# Nanobody side chains at the surface of a C40 peptidase

This site on a C40 family peptidase from Peribacillus sets aliphatic side chains beside charged and polar groups. A binder has to cover the greasy surface while compensating the polar groups it takes out of water. Here the binder is a nanobody (VHH). All structures and binding effects are model predictions, so experiments might show something different.

Target sequence, possibly one domain of the protein: MEAASYHTKAIKVAKSELGTKYKTGGISSSGFDCSGLVKYSYQKAGKNLPRTAADIYKIGKKVKSVQKGDLMFFAPNEAKKPTHVAIYIGNNEFIHSSSSKGVSYAKTIIVIESQSILVRSVYNRRKSSLM

Starting nanobody: EVQLLESGGGLVQPGGSLRLSCAASGFKSEESSMSWVRQAPGKGPEWVSGIDSDGPETYYADSVKGRFTISRDNSKNTLYLQMNSLRAEDTAVYYCARVVLDGDNSLRIYRGQGTLVTVSS

The predicted pose of the binder on its target:
Amino acid sequence: MEAASYHTKAIKVAKSELGTKYKTGGISSSGFDCSGLVKYSYQKAGKNLPRTAADIYKIGKKVKSVQKGDLMFFAPNEAKKPTHVAIYIGNNEFIHSSSSKGVSYAKTIIVIESQSILVRSVYNRRKSSLM
Amino acid sequence: EVQLLESGGGLVQPGGSLRLSCAASGFKSEESSMSWVRQAPGKGPEWVSGIDSDGPETYYADSVKGRFTISRDNSKNTLYLQMNSLRAEDTAVYYCARVVLDGDNSLRIYRGQGTLVTVSS
């Protein structure tokens, strides 16, 4: 049996916080900002992440395709540093803490417009099938 | 270049069925997350169904569960949406959409021009 993956646990933790309000600087169930939710979720899953979206982005690893647990980074004003981060949960869907809705779901296809969305992994990915 | 071409729309009575097709070129459909998105007249886009690149998992909006089935045929590089038990509220333009990572590790969305489904008694 494989060891439990960090991403499965992190997704479960994030989903348990649906509806929790947005709070600038928030890192707990009393309120989260975007990177606070991500850090909290992965910390509860056993993976320590930096506090800010930009710093999480720096330690993340590039991927060839998006998988559950990968992080999506947003730079809506053509900023070179990400200002928002979300957790991909499959099904073209992500979970994040947004200032307008708190911890909530969104569909990548519906929300993506002219923004750059960068993807990184912060967990050990499953090995590919045999060659 | 990447292209997506939807087909199979038309006029159908409530309770009827249609199968939509999305012919893909310029990429292998099994290597991308693929979705069906619809837009009813005067409404915003609504995600309908999806299939991820890394497994056989399929997903559905609550409004279509049990009635619609997404599938793909890798030999024809084609995505399908089988729509059964159609209702008036299913009337919309249906688009297939591809979400991929480009060389800069940025998400990109590609979609076709859509195919119109009209469900009318």

Numbering is sequential along each chain and follows no antibody scheme. Each round edits the best design so far and is compared with it.

## Round 1: E57R/S106D

Binder E57, in CDR2, forms a salt bridge with target K68, while S106, in CDR3, grazes target I117 and L118. The predicted interface after E57R/S106D is less stable, so the starting design stays. No reliable pose emerges, although placing arginine opposite a lysine could plausibly contribute.

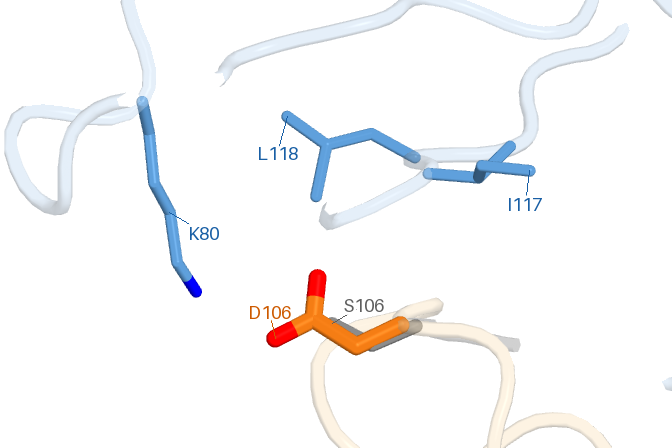
S106D near target K80, I117 and L118, with the old side chain gray, the new one orange and target residues blue. Throughout, dashed lines are the polar contacts of just the one model drawn; only those that persist from model to model count as bonds in the text.

## Round 2: S35K/S106R

Binder S35, in CDR1, lightly touches target N92 and I109, and S106 skims target I117 and L118. The predicted effect is roughly neutral for binding, and neither edit is kept. Binder K35 only brushes target N92, while R106 lies against target E78 and L118 and hydrogen-bonds to S116. Binder V99 loses target I109, which may offset those gains.

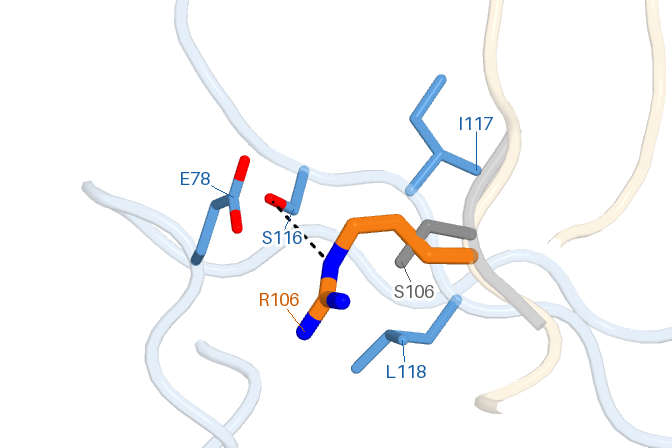
S106R near target E78, S116, I117 and L118.

## Round 3: D52S/V99F

Binder D52, in CDR2, makes marginal contact with target Y88, G90 and N91, and V99, in CDR3, rests on target I109. With D52S/V99F built in, the nanobody is expected to be a looser partner, so both edits are dropped. The pose is too uncertain to explain why, though phenylalanine may crowd a space that accommodates valine.

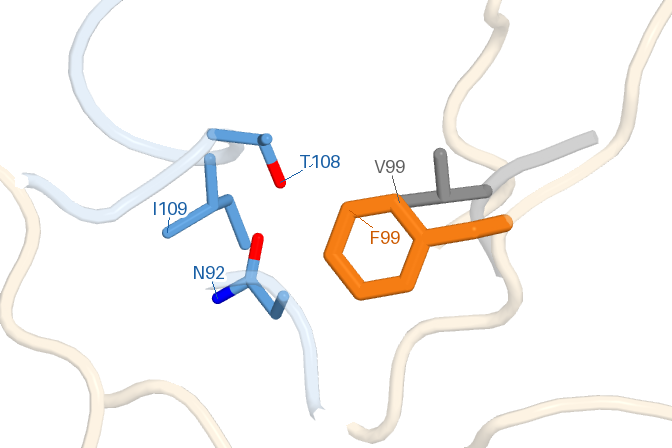
V99F near target N92, T108 and I109.

## Round 4: M34D/N105D

Binder M34, in CDR1, has no persistent target contact. In CDR3, N105 touches target K62, hydrogen-bonds to R120 and the V63 backbone, and pairs backbones with V119. The takeaway for M34D/N105D is that predicted binding improves, making this the best design so far.

Binder D105 keeps the backbone pairing, forms a salt bridge with target R120, hydrogen-bonds to Y57 and contacts L118. Binder S33 also gains a hydrogen bond to target N92. Charge pairing is a likely reason, but binder D34, still without a steady contact, could act indirectly.

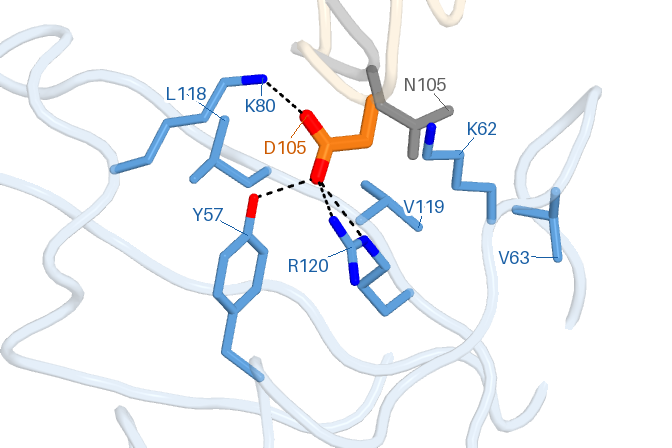
N105D among target Y57, K62, L118, V119 and R120.

## Round 5: S35L/L101V

Binder S35 now hydrogen-bonds to target N92, and L101, in CDR3, lies against target V63, S65, V66 and V119. The S35L/L101V variant is predicted to be better able to bind, and both edits carry forward.

Binder L35 only grazes target N92 and I109, while V101 keeps the leucine's partners and adds target K64. Binder S53 gains a hydrogen bond to target S65, and D105 a salt bridge to target K62. The shorter valine may let the loops settle closer, though neither edit is tested alone.

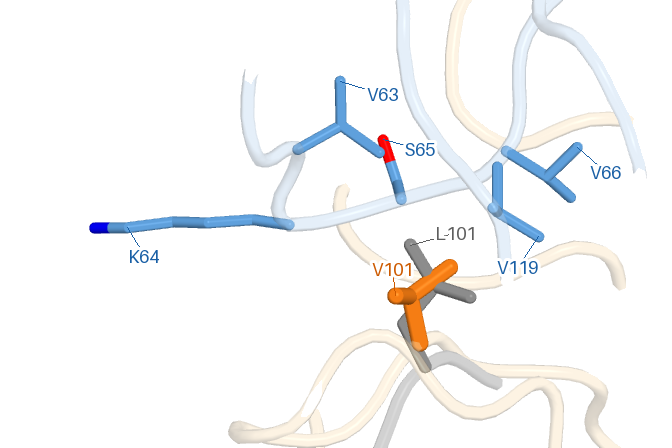
L101V against target V63, K64, S65, V66 and V119.

## Round 6: S106W/R108Y

In CDR3, S106 brushes target I117 and L118, and R108 just reaches target I112. Following S106W/R108Y, predicted binding is greatly reduced, and the pair is discarded. The variant cannot be placed with confidence. Two aromatic rings might disturb the loop around binder L107, but no contacts establish this.

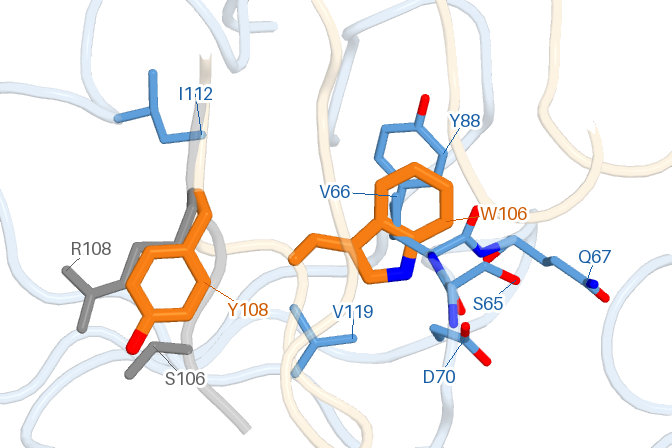
S106W/R108Y laid onto the earlier design's pose, with target residues including V66, Y88, I112 and V119.

## Round 7: S33N

Binder S33, in CDR1, now makes only glancing contact with target V66 and Y88. The modelled interface after S33N is more stable, and this becomes the best design so far. The new asparagine hydrogen-bonds to the target V66 backbone, probably because its amide reaches farther than serine's hydroxyl. CDR3 also gains contacts: V101 pairs backbones with target K64, and D104 forms a salt bridge and a backbone hydrogen bond with target K80.

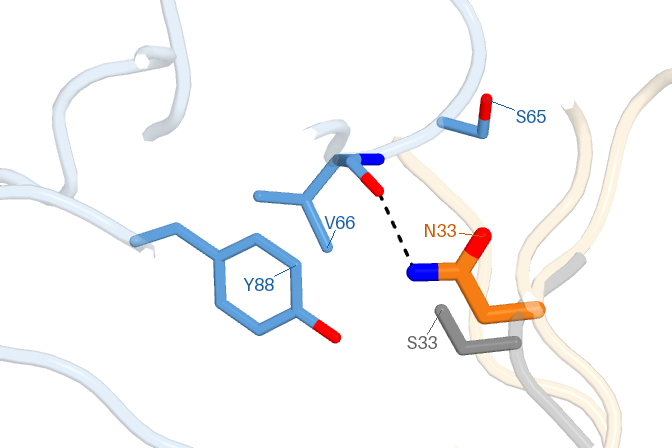
S33N beside target S65, V66 and Y88.

## Round 8: S53A/D105E

Binder S53, in CDR2, hydrogen-bonds to target S65 and Q67. Binder D105 bridges to target K62 and R120 and also engages Y57, L118 and V119. The computed effect is unfavorable for binding, and neither edit is kept.

Alanine loses both hydrogen bonds. Binder E105 retains target Y57, V119 and R120, but leaves L118 and moves a salt bridge from K62 to K80. The longer acid may fit less well, although the missing hydroxyl could also matter.

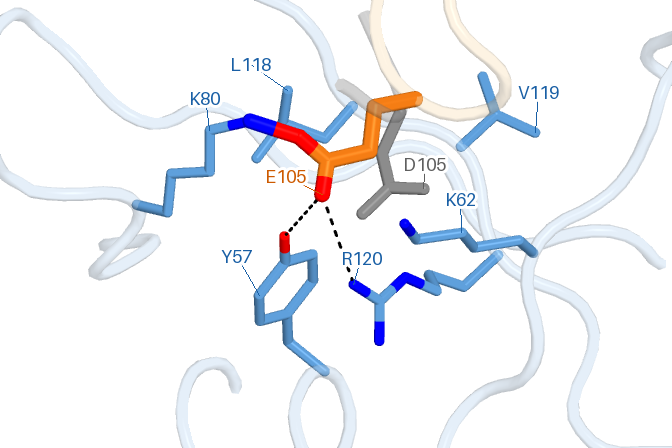
D105E among target Y57, K62, K80, L118, V119 and R120.

## Round 9: L107F

Binder L107, in CDR3, nestles among target V66, I112, I117 and V119 and pairs backbones with I117. With L107F, the target is predicted to find the nanobody a far looser partner, so leucine stays. The ring reaches target M72 and T108 but loses I112, while binder E31 and D52 lose packing against target K64 and Y88, respectively. This patch apparently selects for shape as well as hydrophobicity, and the rigid ring may displace the rest of the binder.

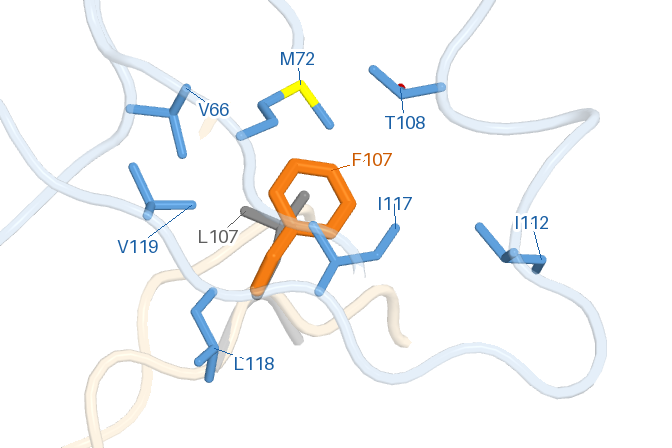
L107F among target V66, M72, T108, I112, I117 and V119.

## Round 10: N33Y/V99I

Binder N33 hydrogen-bonds to the target V66 backbone, and V99 now rests on target I112. The takeaway for N33Y/V99I is that predicted binding deteriorates sharply, and both edits are dropped. Isoleucine keeps the valine's contact, but tyrosine gives up the backbone bond and lies against target N92. Losing that polar anchor is the likelier cause, though the edits are not separated.

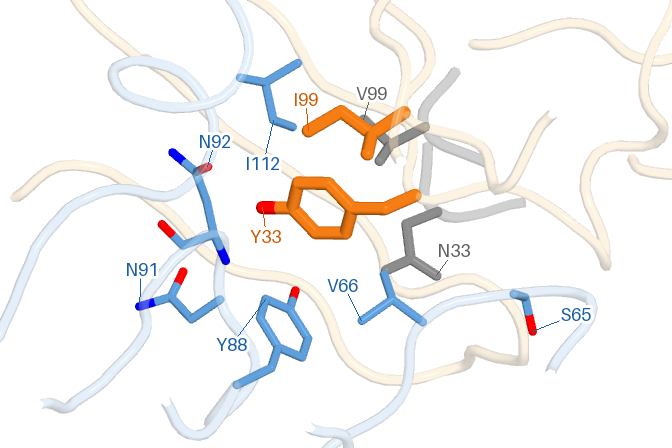
N33Y/V99I near target V66, Y88, N92 and I112.

## Round 11: S32R/D54T

Binder S32, in CDR1, skims target S65, and D54, in CDR2, leans on target Q67. The variant is predicted to be about as able to bind as before and is not adopted. Both replacements keep those contacts, suggesting tolerant positions. Binder E31 loses its salt bridge to target K64 without evident net cost.

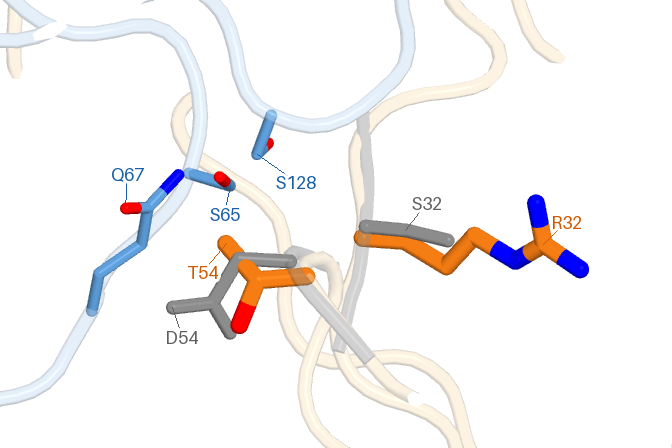
S32R/D54T near target S65, Q67 and S128.

## Round 12: E31D/S53A

Binder E31, in CDR1, lies along target K64 and forms a salt bridge with it, while S53 hydrogen-bonds to target S65 and Q67. Following E31D/S53A, computed binding is essentially unaltered, and the best design so far stands. Binder D31 still contacts the lysine without the bridge, and A53 loses both hydrogen bonds. These bonds thus seem dispensable here, which points tentatively to D105E as the liability in round 8.

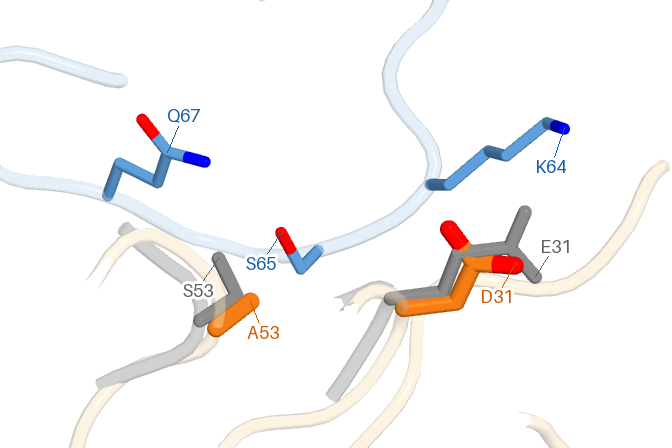
E31D/S53A beside target K64, S65 and Q67.

## Round 13: N33W/D54H

Binder N33 bonds to the target V66 backbone, and D54 sits against target Q67. The predicted interface after N33W/D54H is much less stable, and the pair is rejected. Histidine keeps target Q67 and adds a hydrogen bond to S65, while tryptophan trades the backbone bond for contact with target N92 and T108. As with tyrosine, aromatic bulk seems a poor substitute for the amide, though histidine may share the cost.

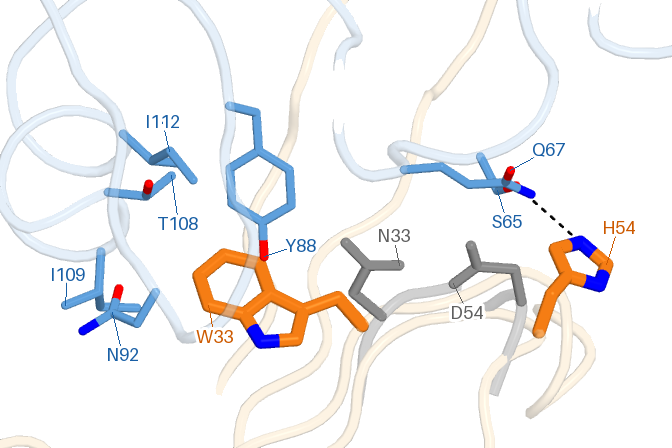
N33W/D54H near target S65, Q67, N92 and T108.

## Round 14: N33V/D52L

Alongside binder N33's bond to target V66, binder D52 contacts and hydrogen-bonds to target Y88. The predicted effect of N33V/D52L is strongly unfavorable for binding, so both polar residues stay. There is no dependable pose, but neither aliphatic side chain can form hydrogen bonds, which may explain the loss.

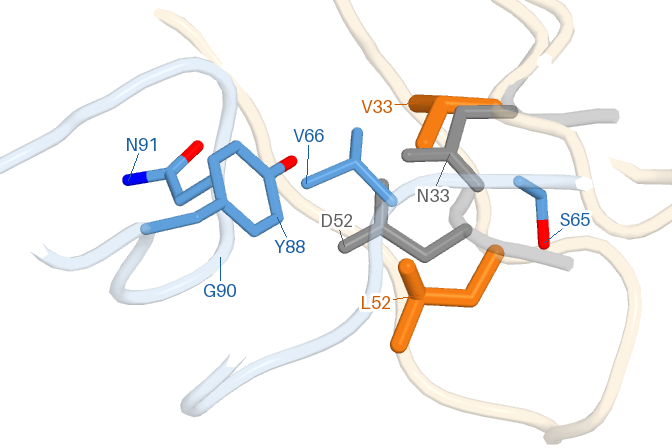
N33V/D52L laid onto the earlier design's pose, near target S65, V66, Y88, G90 and N91.

## Round 15: E31S

Binder E31 meets target K64 through both packing and charge. With E31S built in, the nanobody is expected to be a looser partner, so glutamate stays. Serine only brushes target K64 and S65. Since aspartate is tolerated in round 12 without a salt bridge, what matters is probably contact with the lysine, nearby negative charge, or both.

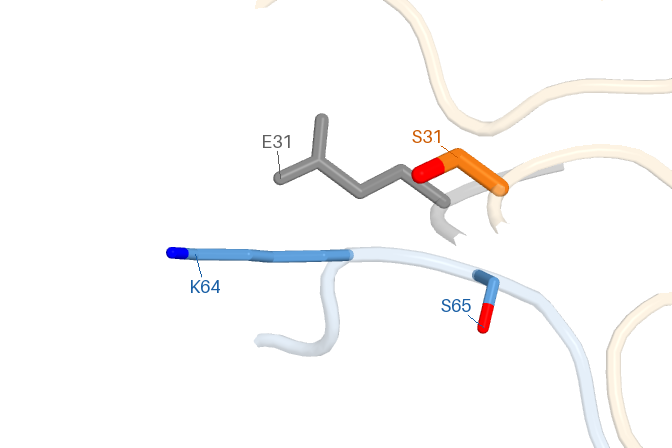
E31S beside target K64 and S65.

## Round 16: E57R/D104Y

Binder E57 and D104 form salt bridges with target K68 and K80, respectively. The takeaway for E57R/D104Y is that modelled binding deteriorates, and neither edit is kept. Arginine puts a positive charge close to target K68, while tyrosine leaves target K80 for K62, V63 and K64. Repulsion and lost charge pairing plausibly outweigh the new packing. This agrees with round 1, although E57R is never tested alone.

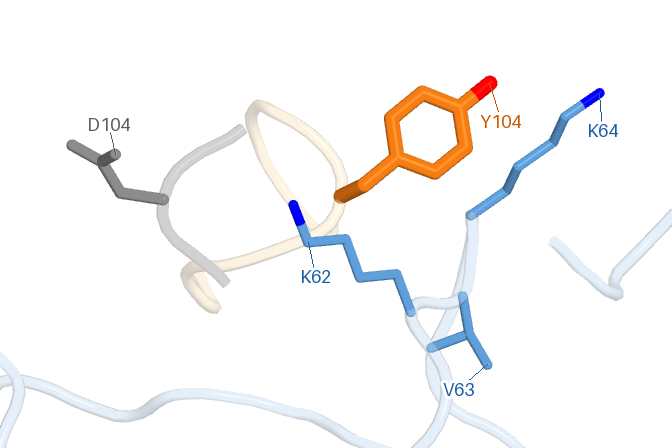
D104Y near target K62, V63 and K64, with the old binder laid onto the new pose.

## The resulting design

The best design overall is that of round 7, carrying S33N/M34D/S35L/L101V/N105D. Its predicted binding is far better than the start's, and its interface is modelled with confidence.

Final sequence: EVQLLESGGGLVQPGGSLRLSCAASGFKSEESNDLWVRQAPGKGPEWVSGIDSDGPETYYADSVKGRFTISRDNSKNTLYLQMNSLRAEDTAVYYCARVVVDGDDSLRIYRGQGTLVTVSS

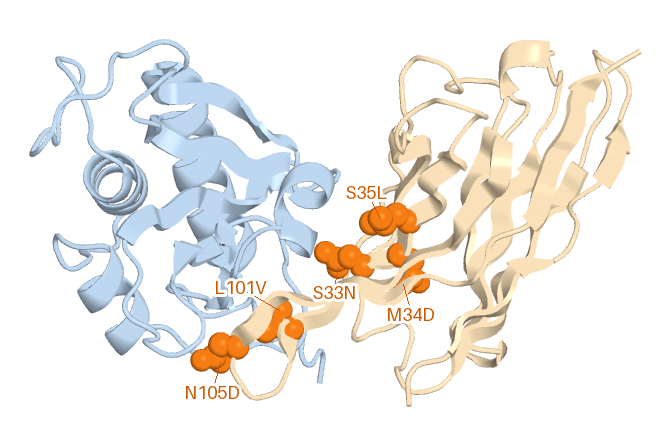
The whole final complex, with the target pale blue, the binder pale orange and side chains that differ from the start as orange spheres.

## What this target wants from a binder

The predictions favor a compact aliphatic center. Binder V99, V101, L107 and I109 cover a surface that includes target V63, V66, I112, I117 and V119. Backbone hydrogen bonds from binder positions 101, 105 and 107 align CDR3 with target K64, V119 and I117, respectively.

Around that center, they favor acids facing the target's basic residues: E31 at target K64, E57 at target K68, D104 at target K80, and D105 at target K62 and R120. Small polar side chains complete the fit, with asparagine at binder position 33 reaching the target V66 backbone and D52 meeting target Y88. Binder positions 32, 53 and 54 appear more forgiving.

The clearest things to avoid in the binder are phenylalanine at 107 and serine at 31, each unfavorable alone. On the weaker evidence of paired edits, the predictions also disfavor aromatic or aliphatic residues at 33, larger ones at 99, arginine at 57, glutamate at 105, and aromatic rings at 106 and 108 together.